Interviewer: What is the target, and where does the binder sit?

Designer: It is a bacterial DUF507 family protein. The site is a hydrophobic patch of helices and an adjoining loop, bordered by charged residues and the C-terminal tail. All structures and binding effects here are computed predictions, not laboratory measurements.

Interviewer: The target sequence is: MRLSEERIEVLAGRLADRLLDEELVDITVSERAFMDLLEVWITRDLEIEEEINEAAVARLESYSRKIEHGTSEWEALLDKAKEELARSRGYVIR

The starting 92-residue minibinder is: DEEEEEEEIEELKEALEELIEKLERLEEKFNEMAENNPGVSPPFKIIVRRAIRVLKRILEDAPSPEEYELAKLLAKFFIMILKKAIKALANQ

Predicted structure:
């Protein structure tokens, strides 16, 4: 994971507080249960981002022409691949 | 280090702007579909507008990287909810 489990818990708590304080949600479960659901959702979002990143790398590595990692060409093509893969999943990368 | 942090903040800002634009497009699509289904709850439309106003306020406040990340999560949360609402209307 990109973030520790402790940091995800903090983000979930802050997100829950913001949603409730701004009256953007009306929950029928306890605040603890709501925070737990948000933690799962945040974890899933991070997993999707990692899947896209891994798929983008795999796409570039599948090219018959070897593209050297860390070059400006590699980074530009990687960013393009990430955007295309994210778009196909309806995900906003970053 | 300071230059890298400024680039990170700019990337976070751009990401949040993109998420807000996507949320507004989904809101427009939802509102068009809801006009064809007059039983749609008015409080939901009000809540979506309020969420967009909250996000734009955060964007204007030039927040810390941590606040940008929180705002992005808030935007993604409502994008998910709007996509589900649109799908539900399409199935009626």
């Amino acid at each position: 994971m990109r973030l520790s489990e402790e940091r995800i818990e903090v983000l979930a708590g802050r997100l829950a507080d913001r949603l409730l304080d701004e009256e953007l949600v009306d929950i029928t479960v306890s605040e603890r249960a709501f925070m737990d659901l948000l933690e799962v959702w945040i974890t899933r979002d991070l997993e999707i981002e990692e899947e896209i990143n891994e798929a983008a790398v795999a796409r570039l590595e599948s090219y018959s022409r070897k593209i050297e990692h860390g070059t400006s060409e590699w980074e530009a093509l990687l960013d393009k691949a990430k955007e295309e893969l994210a778009r196909s999943r309806g995900y906003v990368i970053r | 280090d300071e230059e890298e942090e400024e680039e990170e903040i700019e990337e976070l800002k751009e990401a949040l702007e993109e998420l807000i634009e996507k949320l507004e497009r989904l809101e427009e699509k939802f509102n068009e579909m809801a006009e064809n289904n007059p039983g749609v709850s008015p409080p939901f439309k009000i809540i979506v507008r309020r969420a967009i106003r909250v996000l734009k306020r955060i964007l204007e406040d030039a927040p810390s990287p941590e606040e940008y990340e929180l705002a992005k999560l808030l935007a993604k949360f409502f994008i998910m909810i709007l996509k589900k609402a649109i799908k539900a209307l399409a199935n009626q």

How do they meet?

Designer: Binder helix 3 lays L70, L73, L74 and F77 across a surface that includes target L11, L15, L19 and W41. Helix 2 covers target L24, and helix 1 reaches V92 in the target's tail. This design is our first baseline, the best so far, against which edits are judged.

Interviewer: The first step makes K22S in helix 1 and K76I in helix 3. What happens?

Designer: Predicted affinity decreases sharply. Serine loses the contact with target V92. Isoleucine still touches target W41 but cannot keep lysine's salt bridge to target D45. That lost charge pair is a plausible cause, though neither edit is isolated.

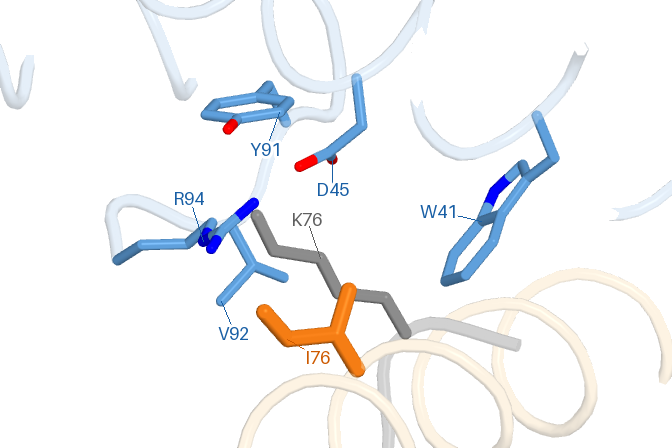
K76I near target W41 and D45, with the old side chain gray, the new one orange and target residues blue. In every panel, a dashed line is a polar contact in that particular model; the description keeps to bonds found in a majority of the models.

Interviewer: What about E11L in helix 1, with L70W and K83H in helix 3?

Designer: That scores far below the baseline. Tryptophan trades target L15 for target R18, suggesting it is too bulky for leucine's place. Binder R57 loses its salt bridge to target E22, and position 83 its hydrogen bond to the backbone of target G90.

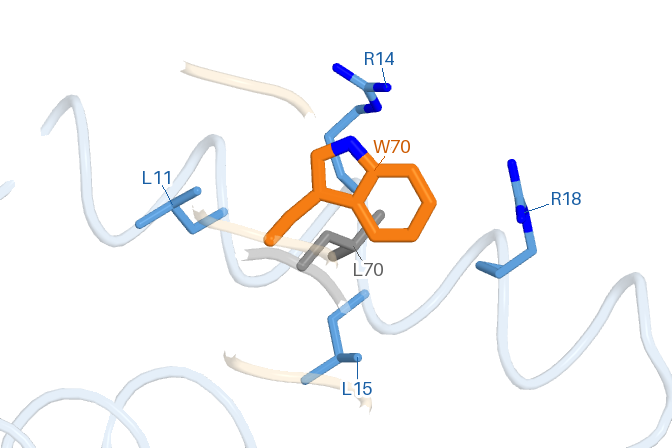
L70W beside target L11, R14, L15 and R18.

Interviewer: And L70V with K83S?

Designer: The modelled interaction gets stronger, and both edits enter the baseline. Valine keeps leucine's contacts with target R14 and L15, while serine gives up the bond to target G90. That bond looks dispensable, but the contacts do not explain the gain.

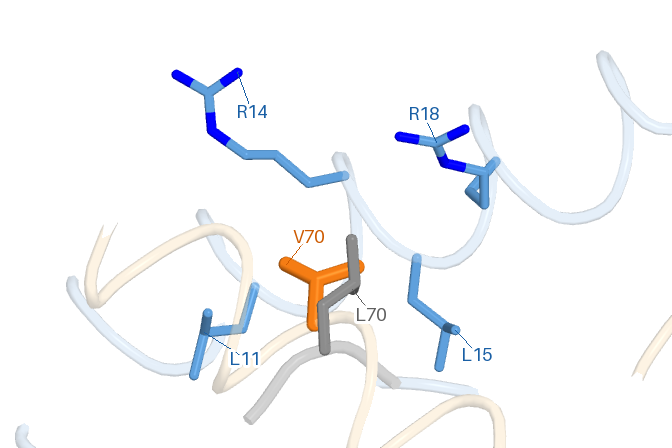
L70V among target L11, R14, L15 and R18.

Interviewer: How do V70E and F77H fare, both in helix 3?

Designer: Predicted affinity decreases greatly, and the binder cannot be placed reliably. In the baseline, F77 nestles among target L19, V25, L38 and W41, and V70 touches target L15. Burying polar groups in that oily surface is probably costly.

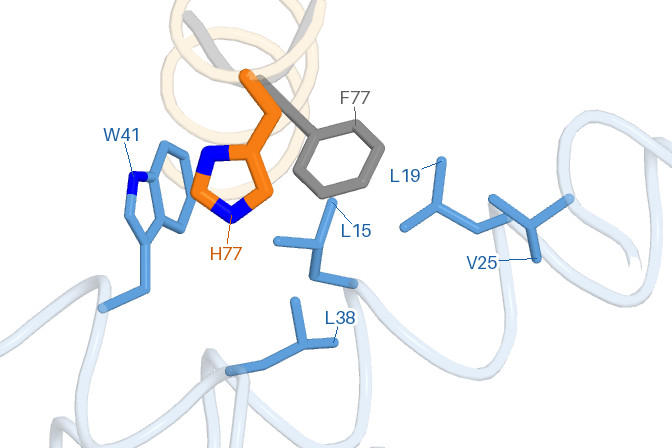
F77H, overlaid on the baseline's pose, with target L19, V25, L38 and W41.

Interviewer: In helix 2, what comes of I47F and A51N?

Designer: They score about level with the baseline, which stays. Both positions still touch target L24, and F47 adds a backbone hydrogen bond to it while reaching target V25 and D26. More contact brings no evident benefit here.

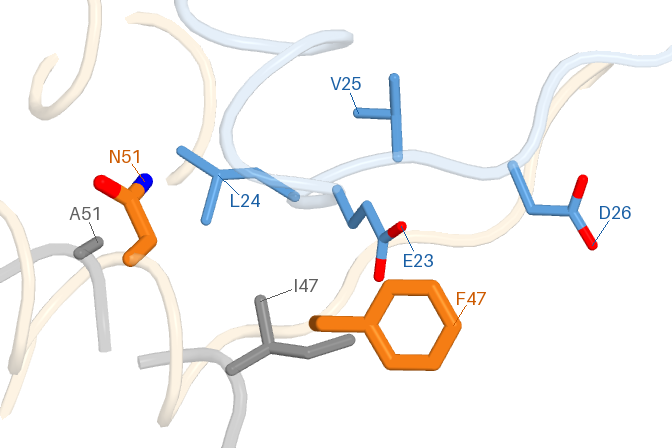
I47F and A51N along target E23, L24, V25 and D26.

Interviewer: Suppose the edits are K22A and, in helix 2, R50K?

Designer: Predicted affinity is essentially unchanged, so neither is kept. Alanine still meets target V92. Lysine stays against target L24, with the backbone hydrogen bond moving from target E23 to E22, an apparently similar arrangement.

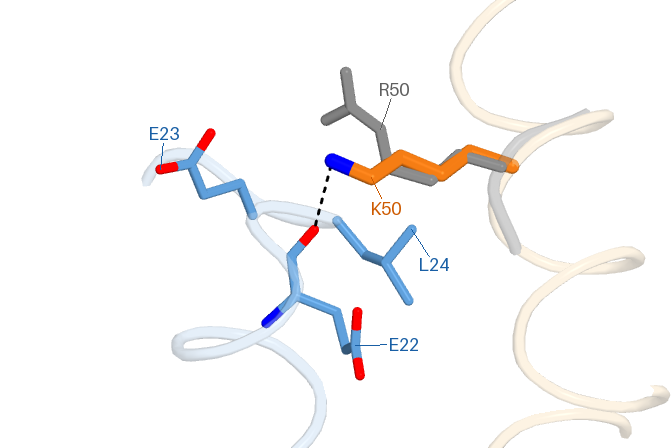
R50K beside target E22, E23 and L24.

Interviewer: What do E66S, V70L and I86V do in helix 3?

Designer: The modelled interaction gets weaker. Serine loses glutamate's salt bridges to target R7 and R14, leucine touches the same residues as valine, and position 86 has no stable contact. Either the lost bridges or the return to leucine could be responsible.

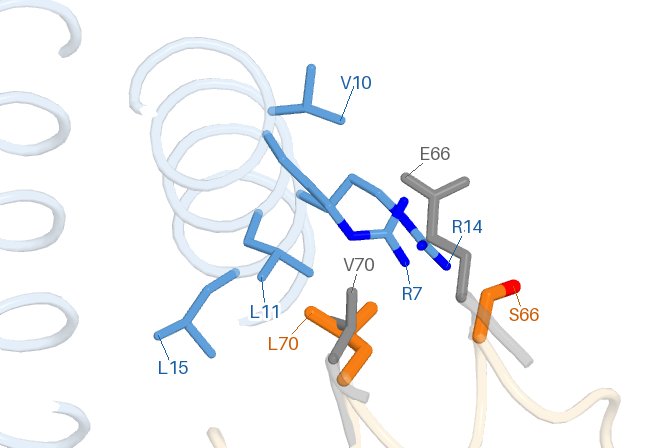
V70L and E66S near target R7, L11, R14 and L15.

Interviewer: Next is one edit per helix: L19F, A51I and K72R.

Designer: This is expected to be a weaker binder. F19 adds contact with target V92, and I51 remains on target L24. R72 bonds to the backbone of target R94 but also approaches target R2, so repulsion between positive charges may contribute.

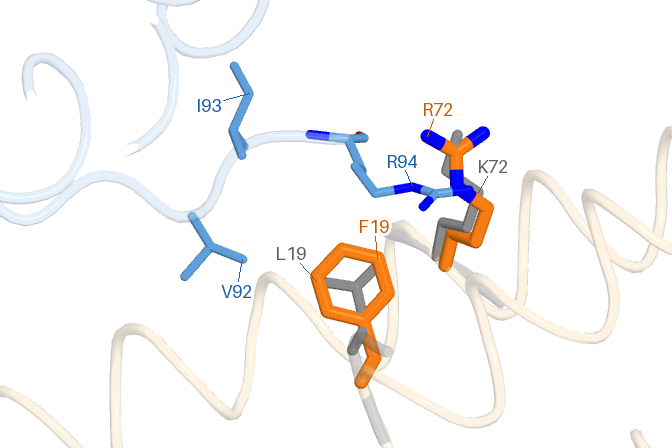
L19F and K72R by target V92, I93 and R94.

Interviewer: And I47E with I58F, in helix 2?

Designer: The modelled interaction holds about steady, and the baseline stands. F58 rests on target R18 as isoleucine did. E47 still touches target L24, despite lying near the negative target D26. Position 47 seems tolerant of quite different chemistry.

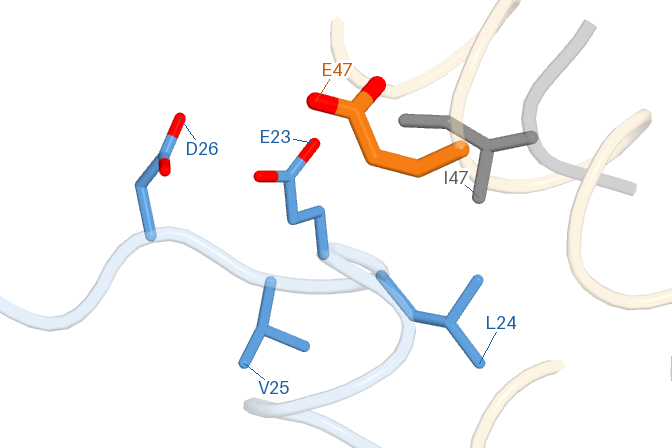
I47E next to target L24 and D26.

Interviewer: What follows from K22R, E66S and, in helix 3, L73F?

Designer: Predicted affinity increases, and all three are carried forward. Phenylalanine keeps target L11 and I42, leaves target L15, and gains target W41, D45 and L46. Its broad ring may fill this surface better. R22 stays on target V92, while S66 replaces its predecessor's salt bridges with a hydrogen bond to target R14. E66S has now appeared in both a loss and a gain, so those bridges seem not to be essential.

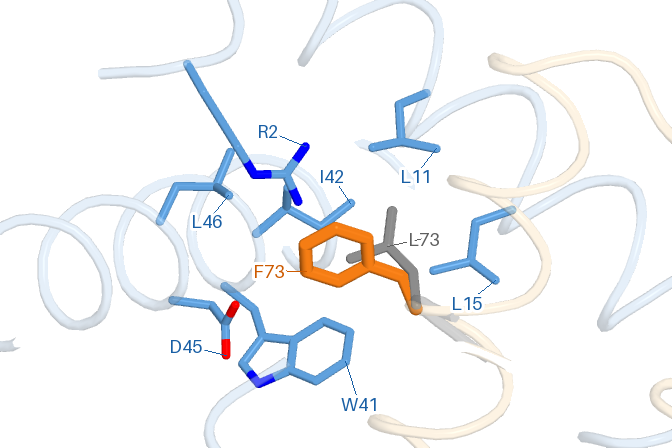
L73F among target L11, W41, I42, D45 and L46.

Interviewer: How about A15N and E18P in helix 1, plus S66G?

Designer: The design scores below the baseline. N15 only grazes target R94, P18 loses the salt bridge to it, and G66 loses the hydrogen bond to target R14. Proline and glycine also tend to destabilize helices, which may add to the cost.

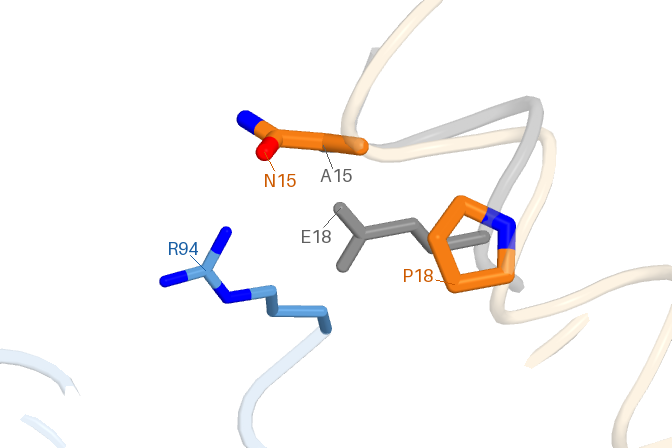
A15N and E18P near target R94.

Interviewer: This step combines I47F with L74V and I79F in helix 3.

Designer: Predicted affinity stays about the same, and nothing is adopted. F47 again spreads over target L24 to D26, and F79 settles against target V92. The shorter V74 keeps target L15 but loses target L24. Gains and losses may cancel.

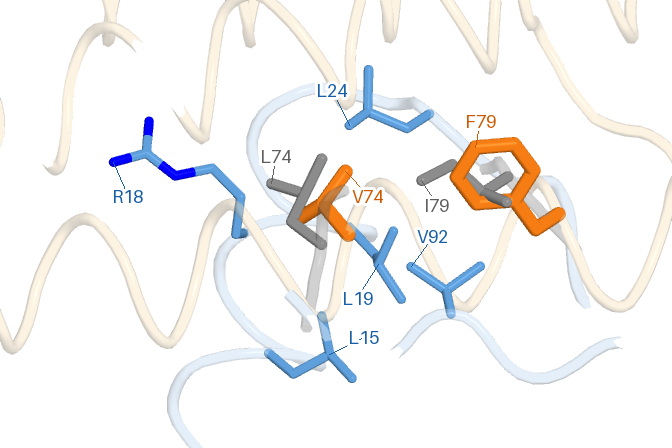
L74V and I79F with target L15, L24 and V92.

Interviewer: What about R50M, V70I and F77K?

Designer: The modelled interaction gets much weaker, with no trustworthy arrangement from which to read contacts. Methionine cannot make arginine's side-chain hydrogen bond, and lysine would bring a charge into the hydrophobic pocket that F77 fills. Both steps with a polar residue at 77 end this way, which implicates that position without isolating it.

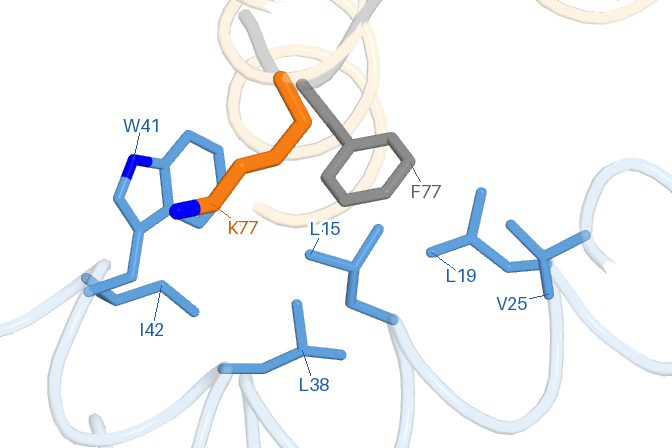
F77K, superimposed on the baseline's pose, amid target L19, V25, L38 and W41.

Interviewer: And E14W and A15M in helix 1, with A51M?

Designer: Predicted affinity decreases. Tryptophan finds no lasting partner, and M15 touches target R94 as alanine did. M51 hardly reaches target L24, and binder L74 loses that residue too. Perhaps the long side chain at 51 disturbs the fit around the loop.

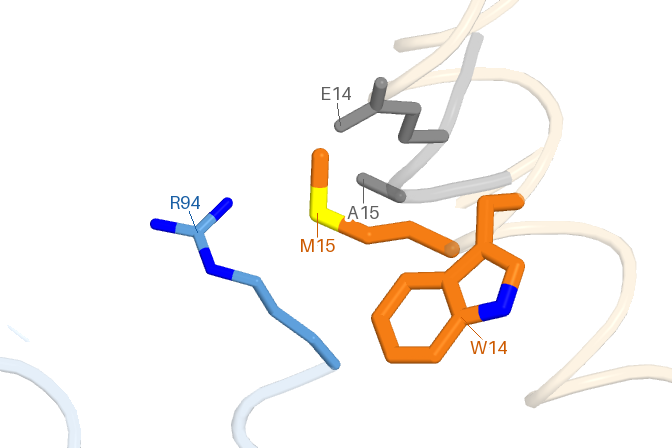
A15M and E14W beside target R94.

Interviewer: Where do E18K, E27A and, in helix 2, V54I land?

Designer: They score below the baseline. Reversing the charge at 18 removes the salt bridge to target R94. I54 adds contact with target L24, but nearby binder R50 loses its bond to the backbone of target E23. Either loss could matter. Position 27, in helix 1, has no regular contact before or after.

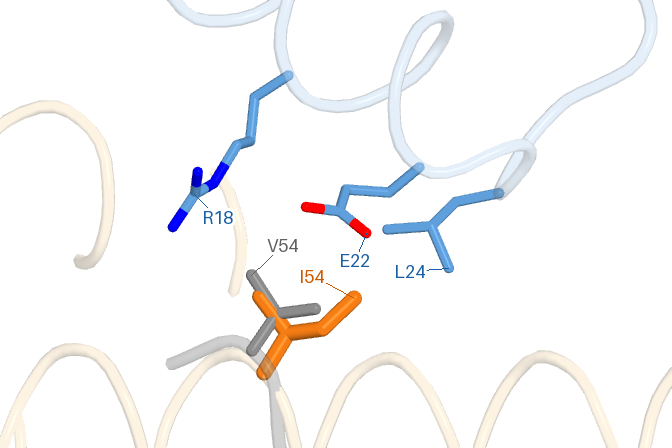
V54I near target R18, E22 and L24.

Interviewer: What of D1S at the N-terminus, with E69I and K76R in helix 3?

Designer: This is expected to be a stronger binder and becomes the baseline. I69 exchanges a salt bridge to target R2 for hydrophobic contact with target M1 and L11. R76 retains lysine's contacts with target W41, D45 and the tail backbone, then adds a hydrogen bond to target Y91 and packing against target V92. Arginine's flat, charged end can serve several partners at once. Both edits plausibly help, while S1 makes no stable contact.

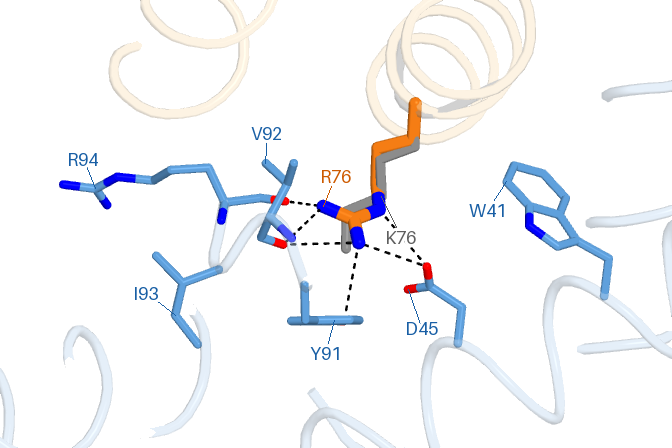
K76R among target W41, D45, Y91, V92 and R94.

Interviewer: Then R50K together with F73L?

Designer: The modelled interaction gets weaker. Leucine regains target L15 but loses target M1, W41, D45 and L46. K50 again shifts its bond to target E22. Since R50K was part of a neutral step earlier, losing the ring is the likelier cause.

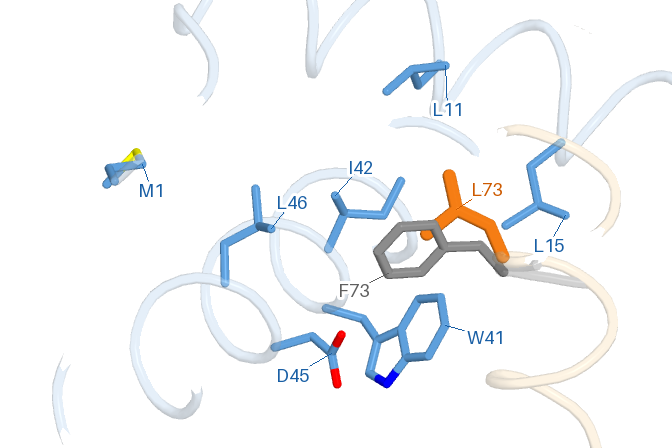
F73L with target M1, L11, L15, W41, I42, D45 and L46.

Interviewer: And E18Y, R50Q and V54L?

Designer: Predicted affinity decreases steeply. Tyrosine touches target R94 without a salt bridge, glutamine loses the bond to target E23, and L54 moves from target E22 to R18. Binder L74 also loses target L24. Disrupting the tail and loop contacts together may explain the size of the drop.

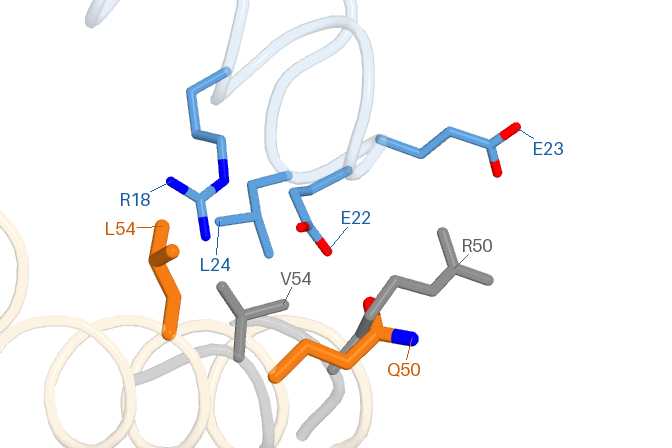
V54L and R50Q by target R18, E22, E23 and L24.

Interviewer: Which design is best overall?

Designer: The one carrying D1S, K22R, E66S, E69I, L70V, L73F, K76R and K83S. It scores far above the start, and its interface is predicted with confidence.

Its sequence is: SEEEEEEEIEELKEALEELIERLERLEEKFNEMAENNPGVSPPFKIIVRRAIRVLKRILEDAPSPSEYIVAKFLARFFIMILSKAIKALANQ

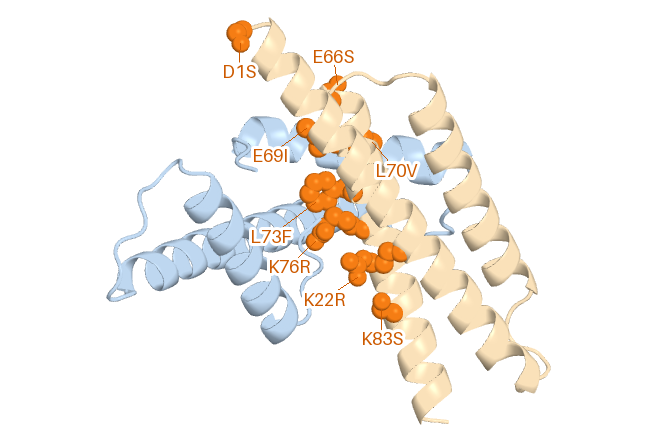
The final complex, with the target pale blue, the binder pale orange and side chains that differ from the start as orange spheres.

Interviewer: So what does this target want from a binder?

Designer: The predictions favor a hydrophobic face on helix 3: phenylalanine at 77 against target L19, V25, L38 and W41, another at 73 between target L11 and W41, and aliphatic side chains at 69, 70 and 74, with compact valine at 70. Beside that face, they favor arginine at 76, linking target D45 to the tail.

At the rim, they favor glutamate at 18 for target R94, a long, positive hydrogen-bond donor at 50 for the target backbone, and a small residue at 51 against target L24. Positions 47 and 58 look more forgiving.

Because the edits come in groups, each preference is an inference. With that limit, the predictions argue against polar residues at 77, great bulk or charge at 70, losing the positive charge at 76, and proline or glycine within the contacting helices.